Designing a minibinder against 2'-5' RNA ligase

The target is 2'-5' RNA ligase, with this sequence: MPFSSLDLSLDPASDEAVRAGWQALEQQEIPSEGRRTSPTHRPHLTLLAAPTVPPDILERAARDLRPLLPARLTARATVVFGRGPFVVAHLVVPDPVLRAAVADLRGDEGDLWIPHLTLSRKVPAGRLTDALRAAEGARPIVVVAQQLRHWDAIRHIVTPLT

Starting binder: KKYILYLEDKKGNKATIIILEEGEEPEAPEDARFVYTSKDLEESLEEVIDILNELNDDLTITVEE

Backbone model:
Amino acid sequence: MPFSSLDLSLDPASDEAVRAGWQALEQQEIPSEGRRTSPTHRPHLTLLAAPTVPPDILERAARDLRPLLPARLTARATVVFGRGPFVVAHLVVPDPVLRAAVADLRGDEGDLWIPHLTLSRKVPAGRLTDALRAAEGARPIVVVAQQLRHWDAIRHIVTPLT
Amino acid sequence: KKYILYLEDKKGNKATIIILEEGEEPEAPEDARFVYTSKDLEESLEEVIDILNELNDDLTITVEE
Repeated sequence: MPFSSLDLSLDPASDEAVRAGWQALEQQEIPSEGRRTSPTHRPHLTLLAAPTVPPDILERAARDLRPLLPARLTARATVVFGRGPFVVAHLVVPDPVLRAAVADLRGDEGDLWIPHLTLSRKVPAGRLTDALRAAEGARPIVVVAQQLRHWDAIRHIVTPLT
Repeated sequence: KKYILYLEDKKGNKATIIILEEGEEPEAPEDARFVYTSKDLEESLEEVIDILNELNDDLTITVEE
């Protein structure tokens, strides 16, 4: 089942920095997120995902998160998750004000929040060591979140929240 | 050498993180686990714990070798 989401996309310099990590994987012949061709696909941090994002959550995000942008995300580590093929990503820590506002929006029923910027979702087990080395060598120190977006998986529409 | 971190918050949400010494072949993680590799395993353990505590309130973190 496809999930709708709220996400943060990055300023141009940060977008380029994350895409350089996508290219580092491709140079090792490891599939990266850069293989997706949708014109709205770009480096992003997912804040929450659900089959549908309720309108009141969209309104609260626009009210409470949008004014905090641009905001800094510190890329602290390179991580792997999944069961295979694996996800390789950078773990990011948002500025404290943004972090608190996202936690409030996610509420008491949210899972553990482990914010990350995905580099690949398709790393085979035999390539993990190579992928981690390439991703870590390309890890930025800080990226800047610039735009809040809603992905509507039912309508296939990306909408900036202003 | 490796460390296994078991995480649980007060709501009962759980995750497992594995920290591997650089050069070790990562094993397939289970159920949304994270694997991190580093030249300095002890420093990486401290850093990961600090990050997790910054991002999540009231975590119980159990470390196993």

Every structure and binding outcome here comes from prediction, not measurement.

1. The first design put glutamate in place of the binder's Asp9, valine in place of Glu47 and histidine in place of Asn56. Asp9 and Asn56 had touched target Leu112, Asn56 also hydrogen-bonding to the target's Trp113 backbone, while helix residue Glu47 paired with target Arg76. Predicted affinity was essentially unchanged. In a shifted pose, His56 kept the hydrogen bond and binder Asp50 took over Arg76, perhaps offsetting the contacts lost at 9 and 47.

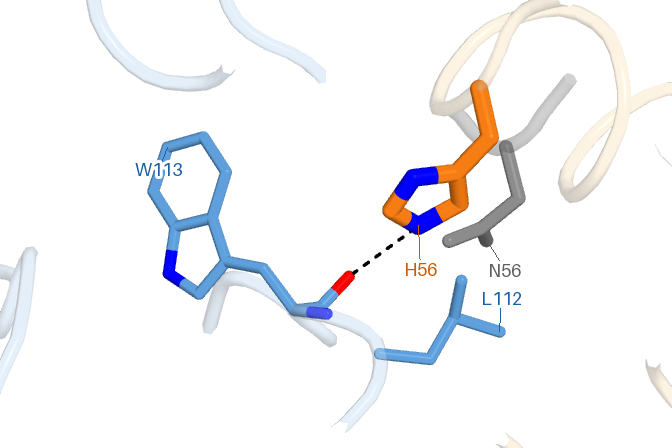
Histidine in place of Asn56 near Leu112 and Trp113, with the old side chain gray, the new one orange and target residues blue. Only one of the repeated predictions is pictured each time, with dashes for its possible hydrogen bonds; the discussion ignores those that don't recur across predictions.

2. Phenylalanine went in place of Leu7, a first-strand residue that grazed target Leu112. The predicted effect was neutral. The ring made no closer contact, and the starting design remained the incumbent.

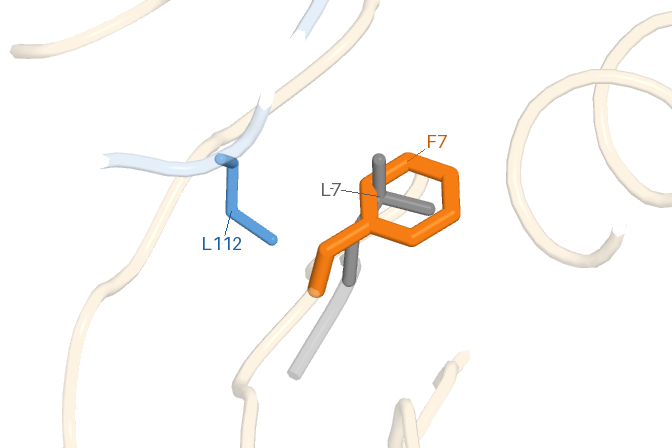
Phenylalanine in place of Leu7, with target Leu112.

3. Next came methionine in place of Arg33, on the third strand, which had brushed target Val80, Phe81 and Gly82. This design outperformed the start in silico and became the incumbent. Met33 settled against Phe81, and the pose shifted, bringing binder Tyr36 onto target Val80 and Leu128. An uncharged, flexible side chain probably suits this greasy strand better than arginine.

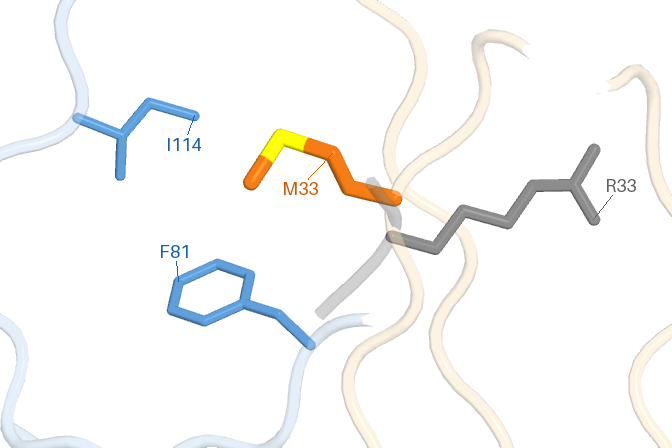
Methionine in place of Arg33, with target Phe81 and Ile114.

4. Asparagine was tried in place of Asp31, a loop residue just within reach of target Arg83. The modelled interaction held level. Asn31 found no lasting partner, suggesting the charge had contributed little.

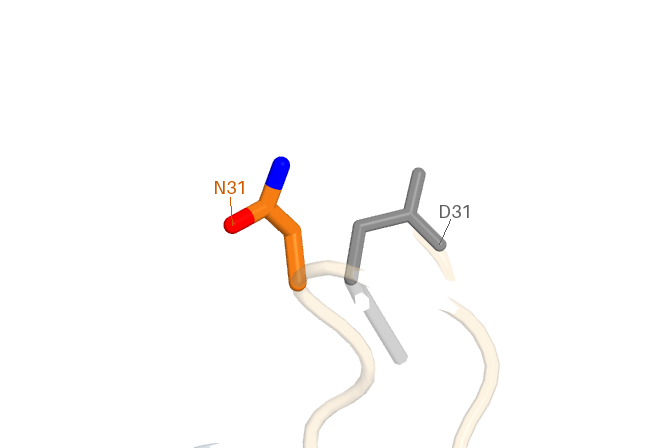
Asparagine in place of Asp31, with the old binder laid onto the new pose.

5. This design had phenylalanine in place of Thr37, tyrosine in place of Glu54 and glutamate in place of Leu55. Thr37 had skimmed target Leu132. On the helix, Glu54 paired with target Arg76, and Leu55 lay against target Val93 and Pro115. Predicted affinity decreased sharply, and no reliable complex emerged. Losing a salt bridge while charging a hydrophobic contact could explain it, though the replacements cannot be separated.

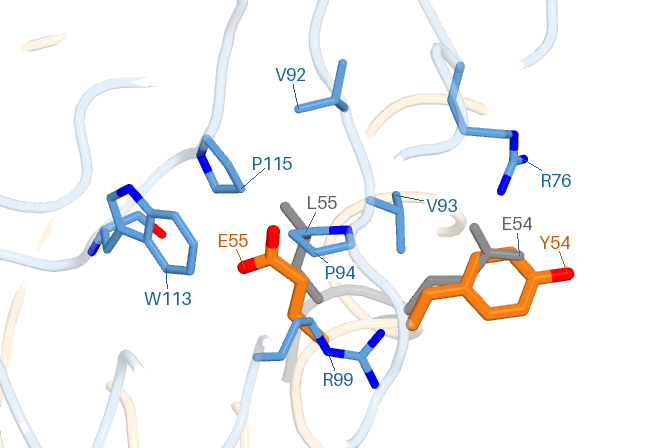
Glutamate in place of Leu55 and tyrosine in place of Glu54, laid onto the earlier pose near target Arg76, Val93 and Pro115.

6. Proline went in place of Glu30, glycine in place of Ser38 and asparagine in place of Leu55. Glu30 had grazed target Arg83, Ser38 had no regular partner, and Leu55 covered Val93 and Pro115. The calculation showed no real preference, so the incumbent stayed. Asn55 retained that packing and hydrogen-bonded to the target's Val92 backbone, which may have compensated for its polarity.

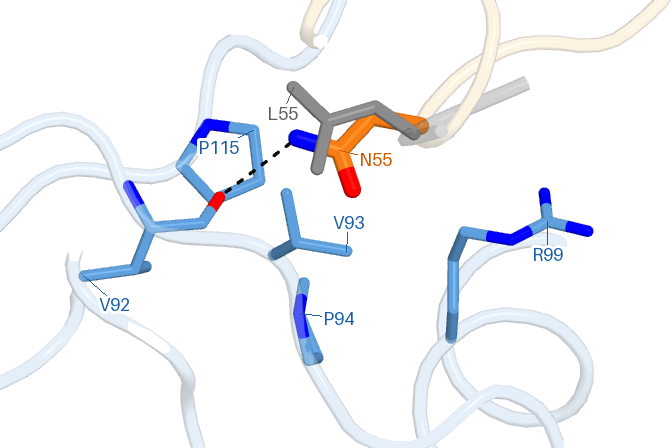
Asparagine in place of Leu55, with target Val92, Val93, Arg99 and Pro115.

7. The replacements were valine in place of Ala28, threonine in place of Glu30 and arginine in place of Leu55. The two loop residues had only skirted target Arg83, whereas Leu55 rested on Val93 and Pro115. The calculation strongly disfavored this design and gave no dependable pose. A long cation on a hydrophobic patch beside target Arg99 is a plausible, unproven cause.

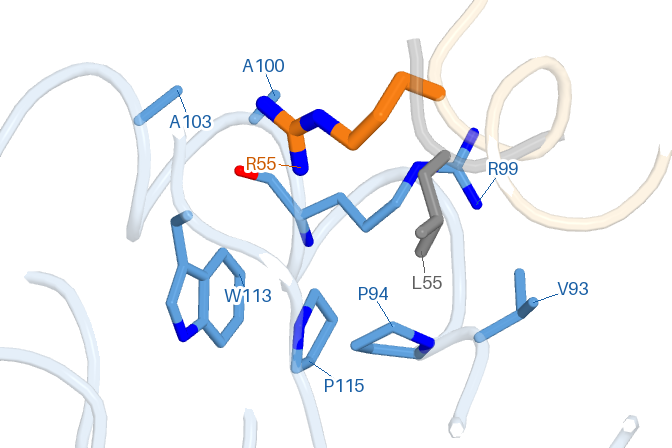
Arginine in place of Leu55, laid onto the earlier pose near target Val93, Arg99 and Pro115.

8. Phenylalanine was put in place of Asn13, a second-strand residue lying against target Asp111 and Leu112. The predicted effect was negative. Phe13 touched only Leu112, and the binder shifted, taking Tyr36 off Val80 and Leu128. A rigid ring may fit this largely polar target loop poorly.

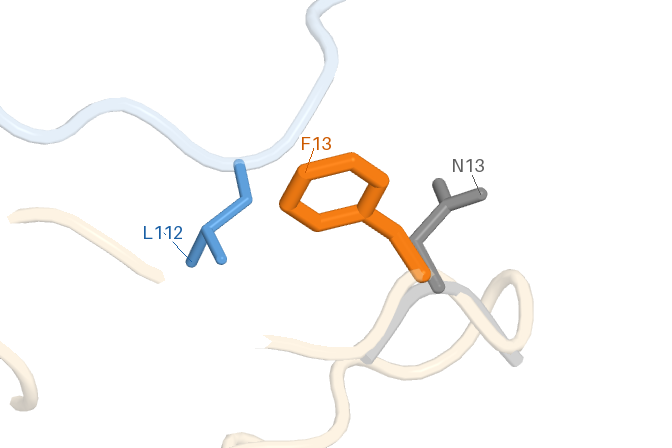
Phenylalanine in place of Asn13 near target Leu112, with the old binder laid onto the new pose.

9. This design carried aspartate in place of Glu22, alanine in place of Ile51 and tyrosine in place of Leu55. Their target partners had been Thr129 and Arg133 for Glu22, Arg76 and Leu91 for Ile51, and Val93 and Pro115 for Leu55. It underperformed in silico. Asp22 lost contact, Ala51 touched only Val93, and Tyr55 reached toward target Pro94 and Trp113. The redistributed bulk may have seated the helix less well.

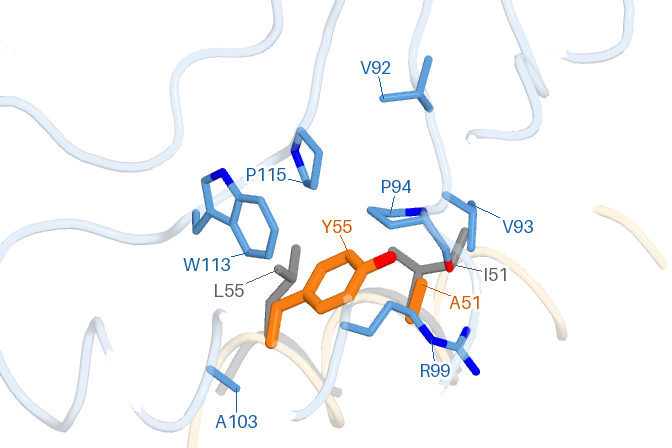
Tyrosine in place of Leu55 and alanine in place of Ile51 near target Val93, Trp113 and Pro115, with the old binder laid onto the new pose.

10. Methionine went in place of Leu7, glutamate in place of Ala32 and arginine in place of Thr37. Leu7 now leaned on target Leu112, Ala32 had no stable contact, and Thr37 grazed Leu132. The modelled interaction got weaker. Met7 left Leu112, the other two hardly met the target, and Glu22 lost its salt bridge to Arg133. No single cause stood out.

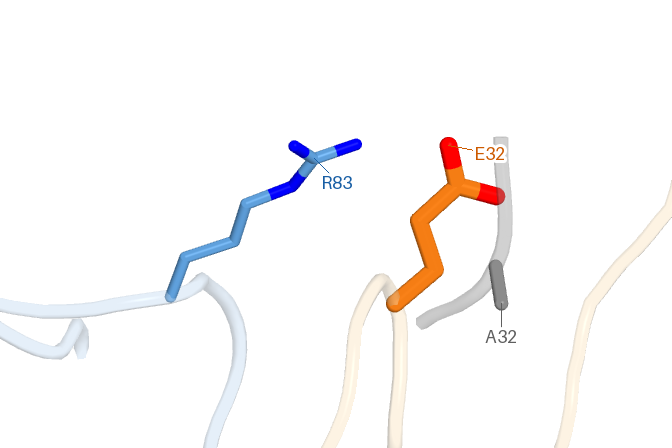
Glutamate in place of Ala32, with target Arg83.

11. Leucine in place of Lys14 came with alanine in place of Tyr36 and arginine in place of Glu54. Lys14 had brushed target Leu112, Tyr36 covered Val80 and Leu128, and Glu54 paired with Arg76. Predicted affinity fell steeply, leaving no trustworthy pose. Removing the aromatic packing and setting a positive charge near the target's arginines could both have contributed.

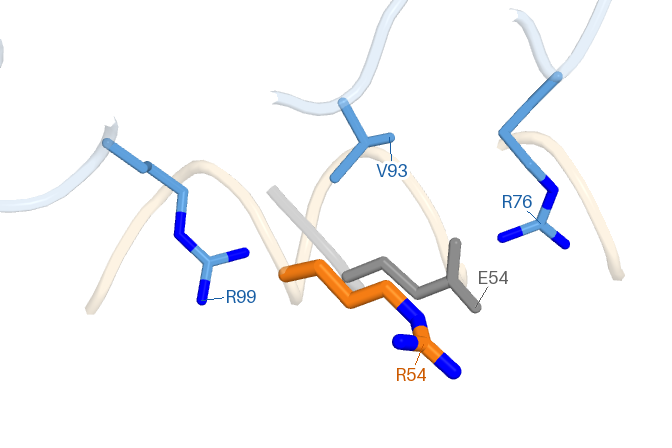
Arginine in place of Glu54, with target Arg76, Val93 and Arg99.

12. Aspartate was tried in place of Glu54, the helix partner of target Arg76. Predicted affinity barely moved, and the incumbent stood. Asp54 preserved the salt bridge and a backbone hydrogen bond to target Arg99, so either acid appeared adequate.

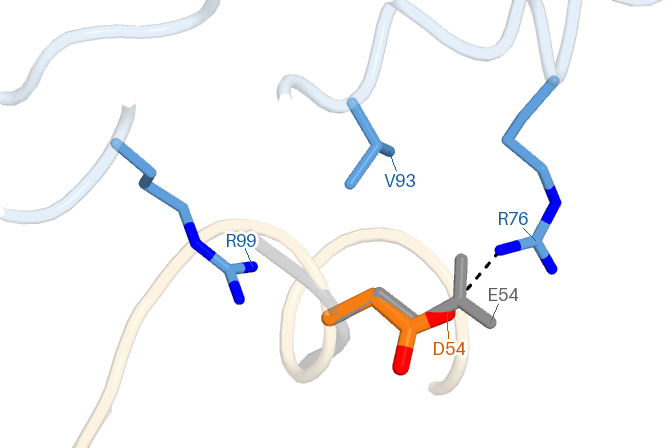
Aspartate in place of Glu54, with target Arg76, Val93 and Arg99.

13. Tyrosine alone went in place of Leu55, the residue on target Val93 and Pro115. The calculation disfavored it. Tyr55 kept those partners, reached target Ile114 and hydrogen-bonded to the Val92 backbone. The extra contacts did not explain the loss, though the ring may be too bulky here.

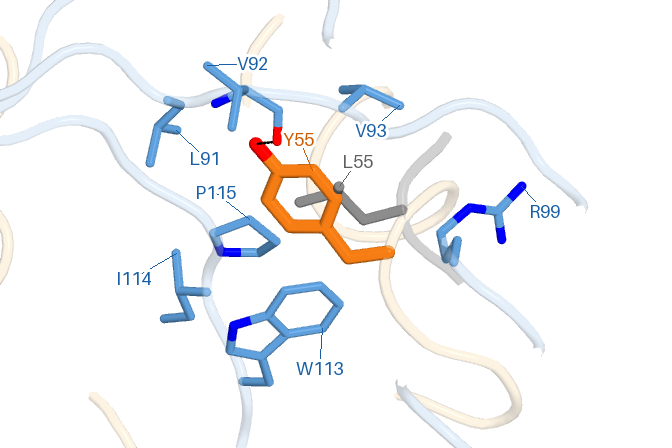
Tyrosine in place of Leu55, with target Val92, Val93, Ile114 and Pro115.

14. This design combined valine in place of Asp9, isoleucine in place of Val35 and asparagine in place of Leu55. Asp9 had touched target Leu112, Val35 skimmed Val79 and Val80, and Leu55 sat on Val93 and Pro115. The predicted effect was strongly negative, with no credible complex. Since Asn55 was tolerated in design 6, the strand replacements or the combination seemed likelier causes.

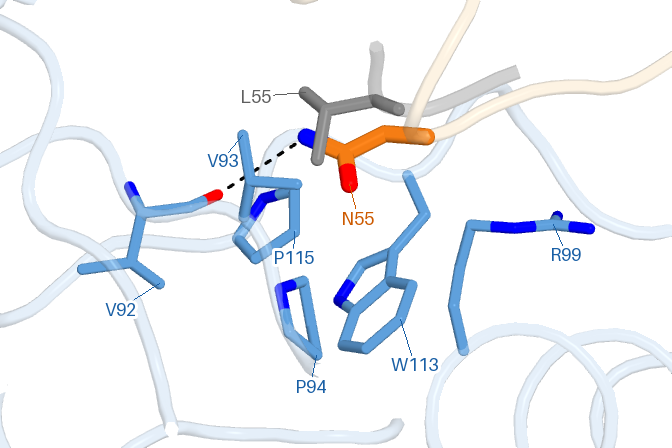
Asparagine in place of Leu55, with target Val92, Val93 and Pro115.

15. Arginine went in place of Asp9, on the first strand against target Leu112. The modelled interaction weakened. Arg9 reached Ile114 as well, but the pose moved and Tyr36 left Val80 and Leu128. A long cation may sit awkwardly on those nonpolar residues.

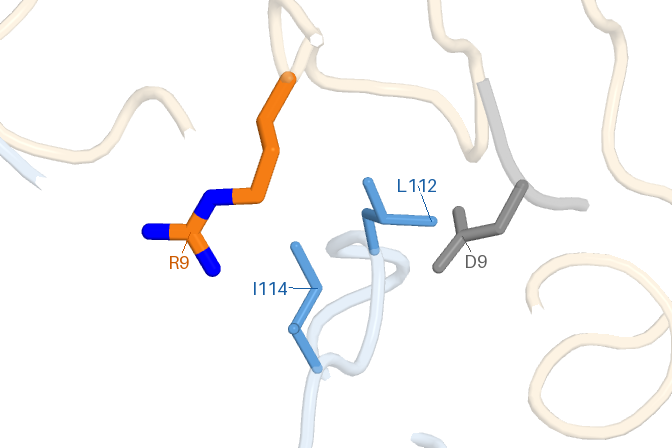
Arginine in place of Asp9 near target Leu112 and Ile114, with the old binder laid onto the new pose.

16. Isoleucine was put in place of Leu55, over target Val93 and Pro115. Predicted affinity increased, making this the incumbent. Ile55 held both contacts and added target Leu91, while binder Asp31 paired with Arg83. Branching nearer the backbone probably fitted the patch better without adding bulk.

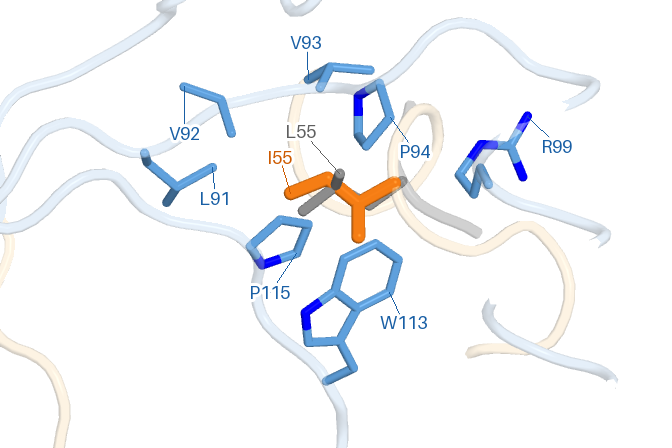
Isoleucine in place of Leu55, with target Leu91, Val93 and Pro115.

17. Lysine went in place of Asn13, valine in place of Ile17 and isoleucine in place of Glu22. Asn13 had touched target Asp111 and Leu112, Ile17 had no steady partner, and Glu22 paired with Arg133. The modelled interaction got much stronger, and all three were carried forward. Despite nearby target Arg106, Lys13 hydrogen-bonded to the backbone of Gly107 and Glu109 and lay along Asp108, Gly110 and Leu112. Ile22 met target Thr129, Val17 stayed clear, and binder Asp57 paired with Arg99. Lysine's reach into the acidic loop is an appealing explanation, but it was never tested alone.

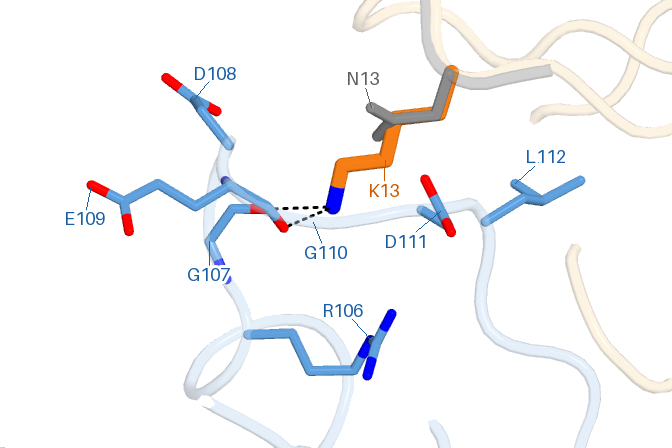
Lysine in place of Asn13, with the target stretch from Arg106 to Leu112.

18. The next design had valine in place of Ala15, glutamate in place of Asp31 and tryptophan in place of Ile55. These had engaged target Leu112, Arg83 and the Leu91, Val93 and Pro115 patch, respectively. It underperformed the incumbent by a wide margin in silico. Val15 kept its contact and Trp55 added Ile114, but the salt bridges at binder positions 31 and 57 disappeared. Crowding by the large ring may have contributed.

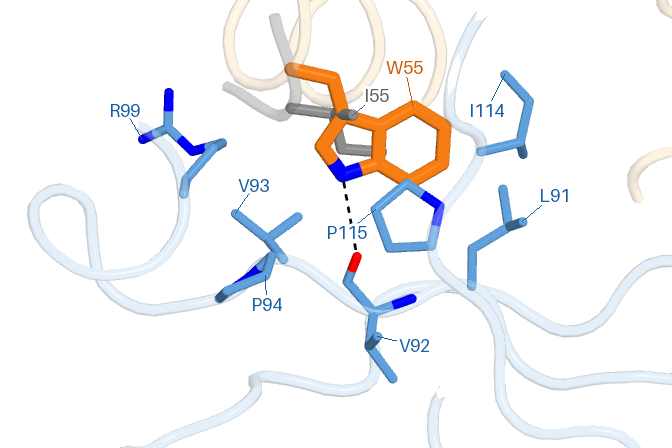
Tryptophan in place of Ile55, with target Leu91, Val93, Ile114 and Pro115.

19. Tyrosine went in place of Asp31, threonine in place of Ile55 and valine in place of Leu59. Asp31 had paired with target Arg83, Ile55 covered Leu91, Val93 and Pro115, and loop residue Leu59 rested on Leu112. The calculation heavily disfavored the result. Tyr31 lost contact, Thr55 kept only Val93, and Val59 scarcely reached Leu112, so the losses probably added up.

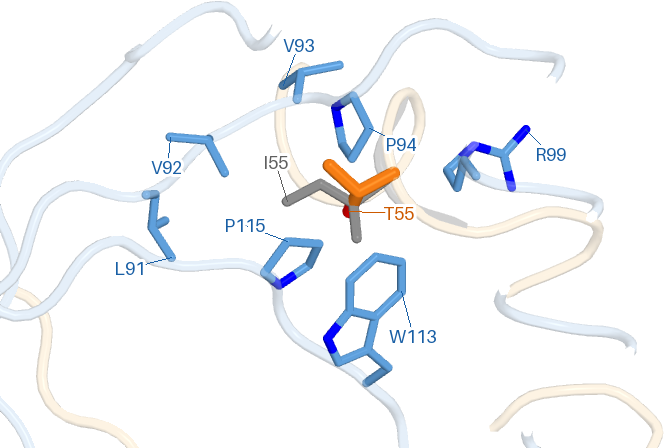
Threonine in place of Ile55, with target Leu91, Val93 and Pro115.

Design 17 was the best overall, with Lys13, Val17, Ile22, Met33 and Ile55 and a predicted affinity far above the start: KKYILYLEDKKGKKATVIILEIGEEPEAPEDAMFVYTSKDLEESLEEVIDILNEINDDLTITVEE

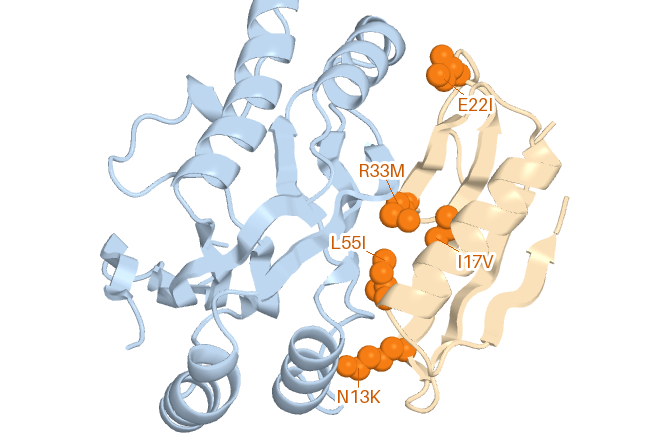
The final complex, with the target pale blue, the binder pale orange and side chains that differ from the start as orange spheres.

The predictions favored medium-sized hydrophobic side chains at two binder positions, each supported by a single replacement: methionine at 33, against target Val79, Phe81, Leu91 and Ile114, and isoleucine at 55, against Leu91, Val93 and Pro115. Binder Phe34 and Tyr36 along target Val80, Ile51 on Leu91, and Leu7 and Leu59 on Leu112 supplied further packing.

Around that core, the favored design placed lysine at 13 in the target's acidic loop, and acids at 31, 54 and 57 opposite target Arg83, Arg76 and Arg99. The salt bridge to Arg133 appeared dispensable. The calculation disfavored tyrosine at 55, phenylalanine at 13 and arginine at 9. Charged residues, tryptophan or threonine at 55, and loss of the acid at 54, also look worth avoiding, though they were tested only alongside other replacements.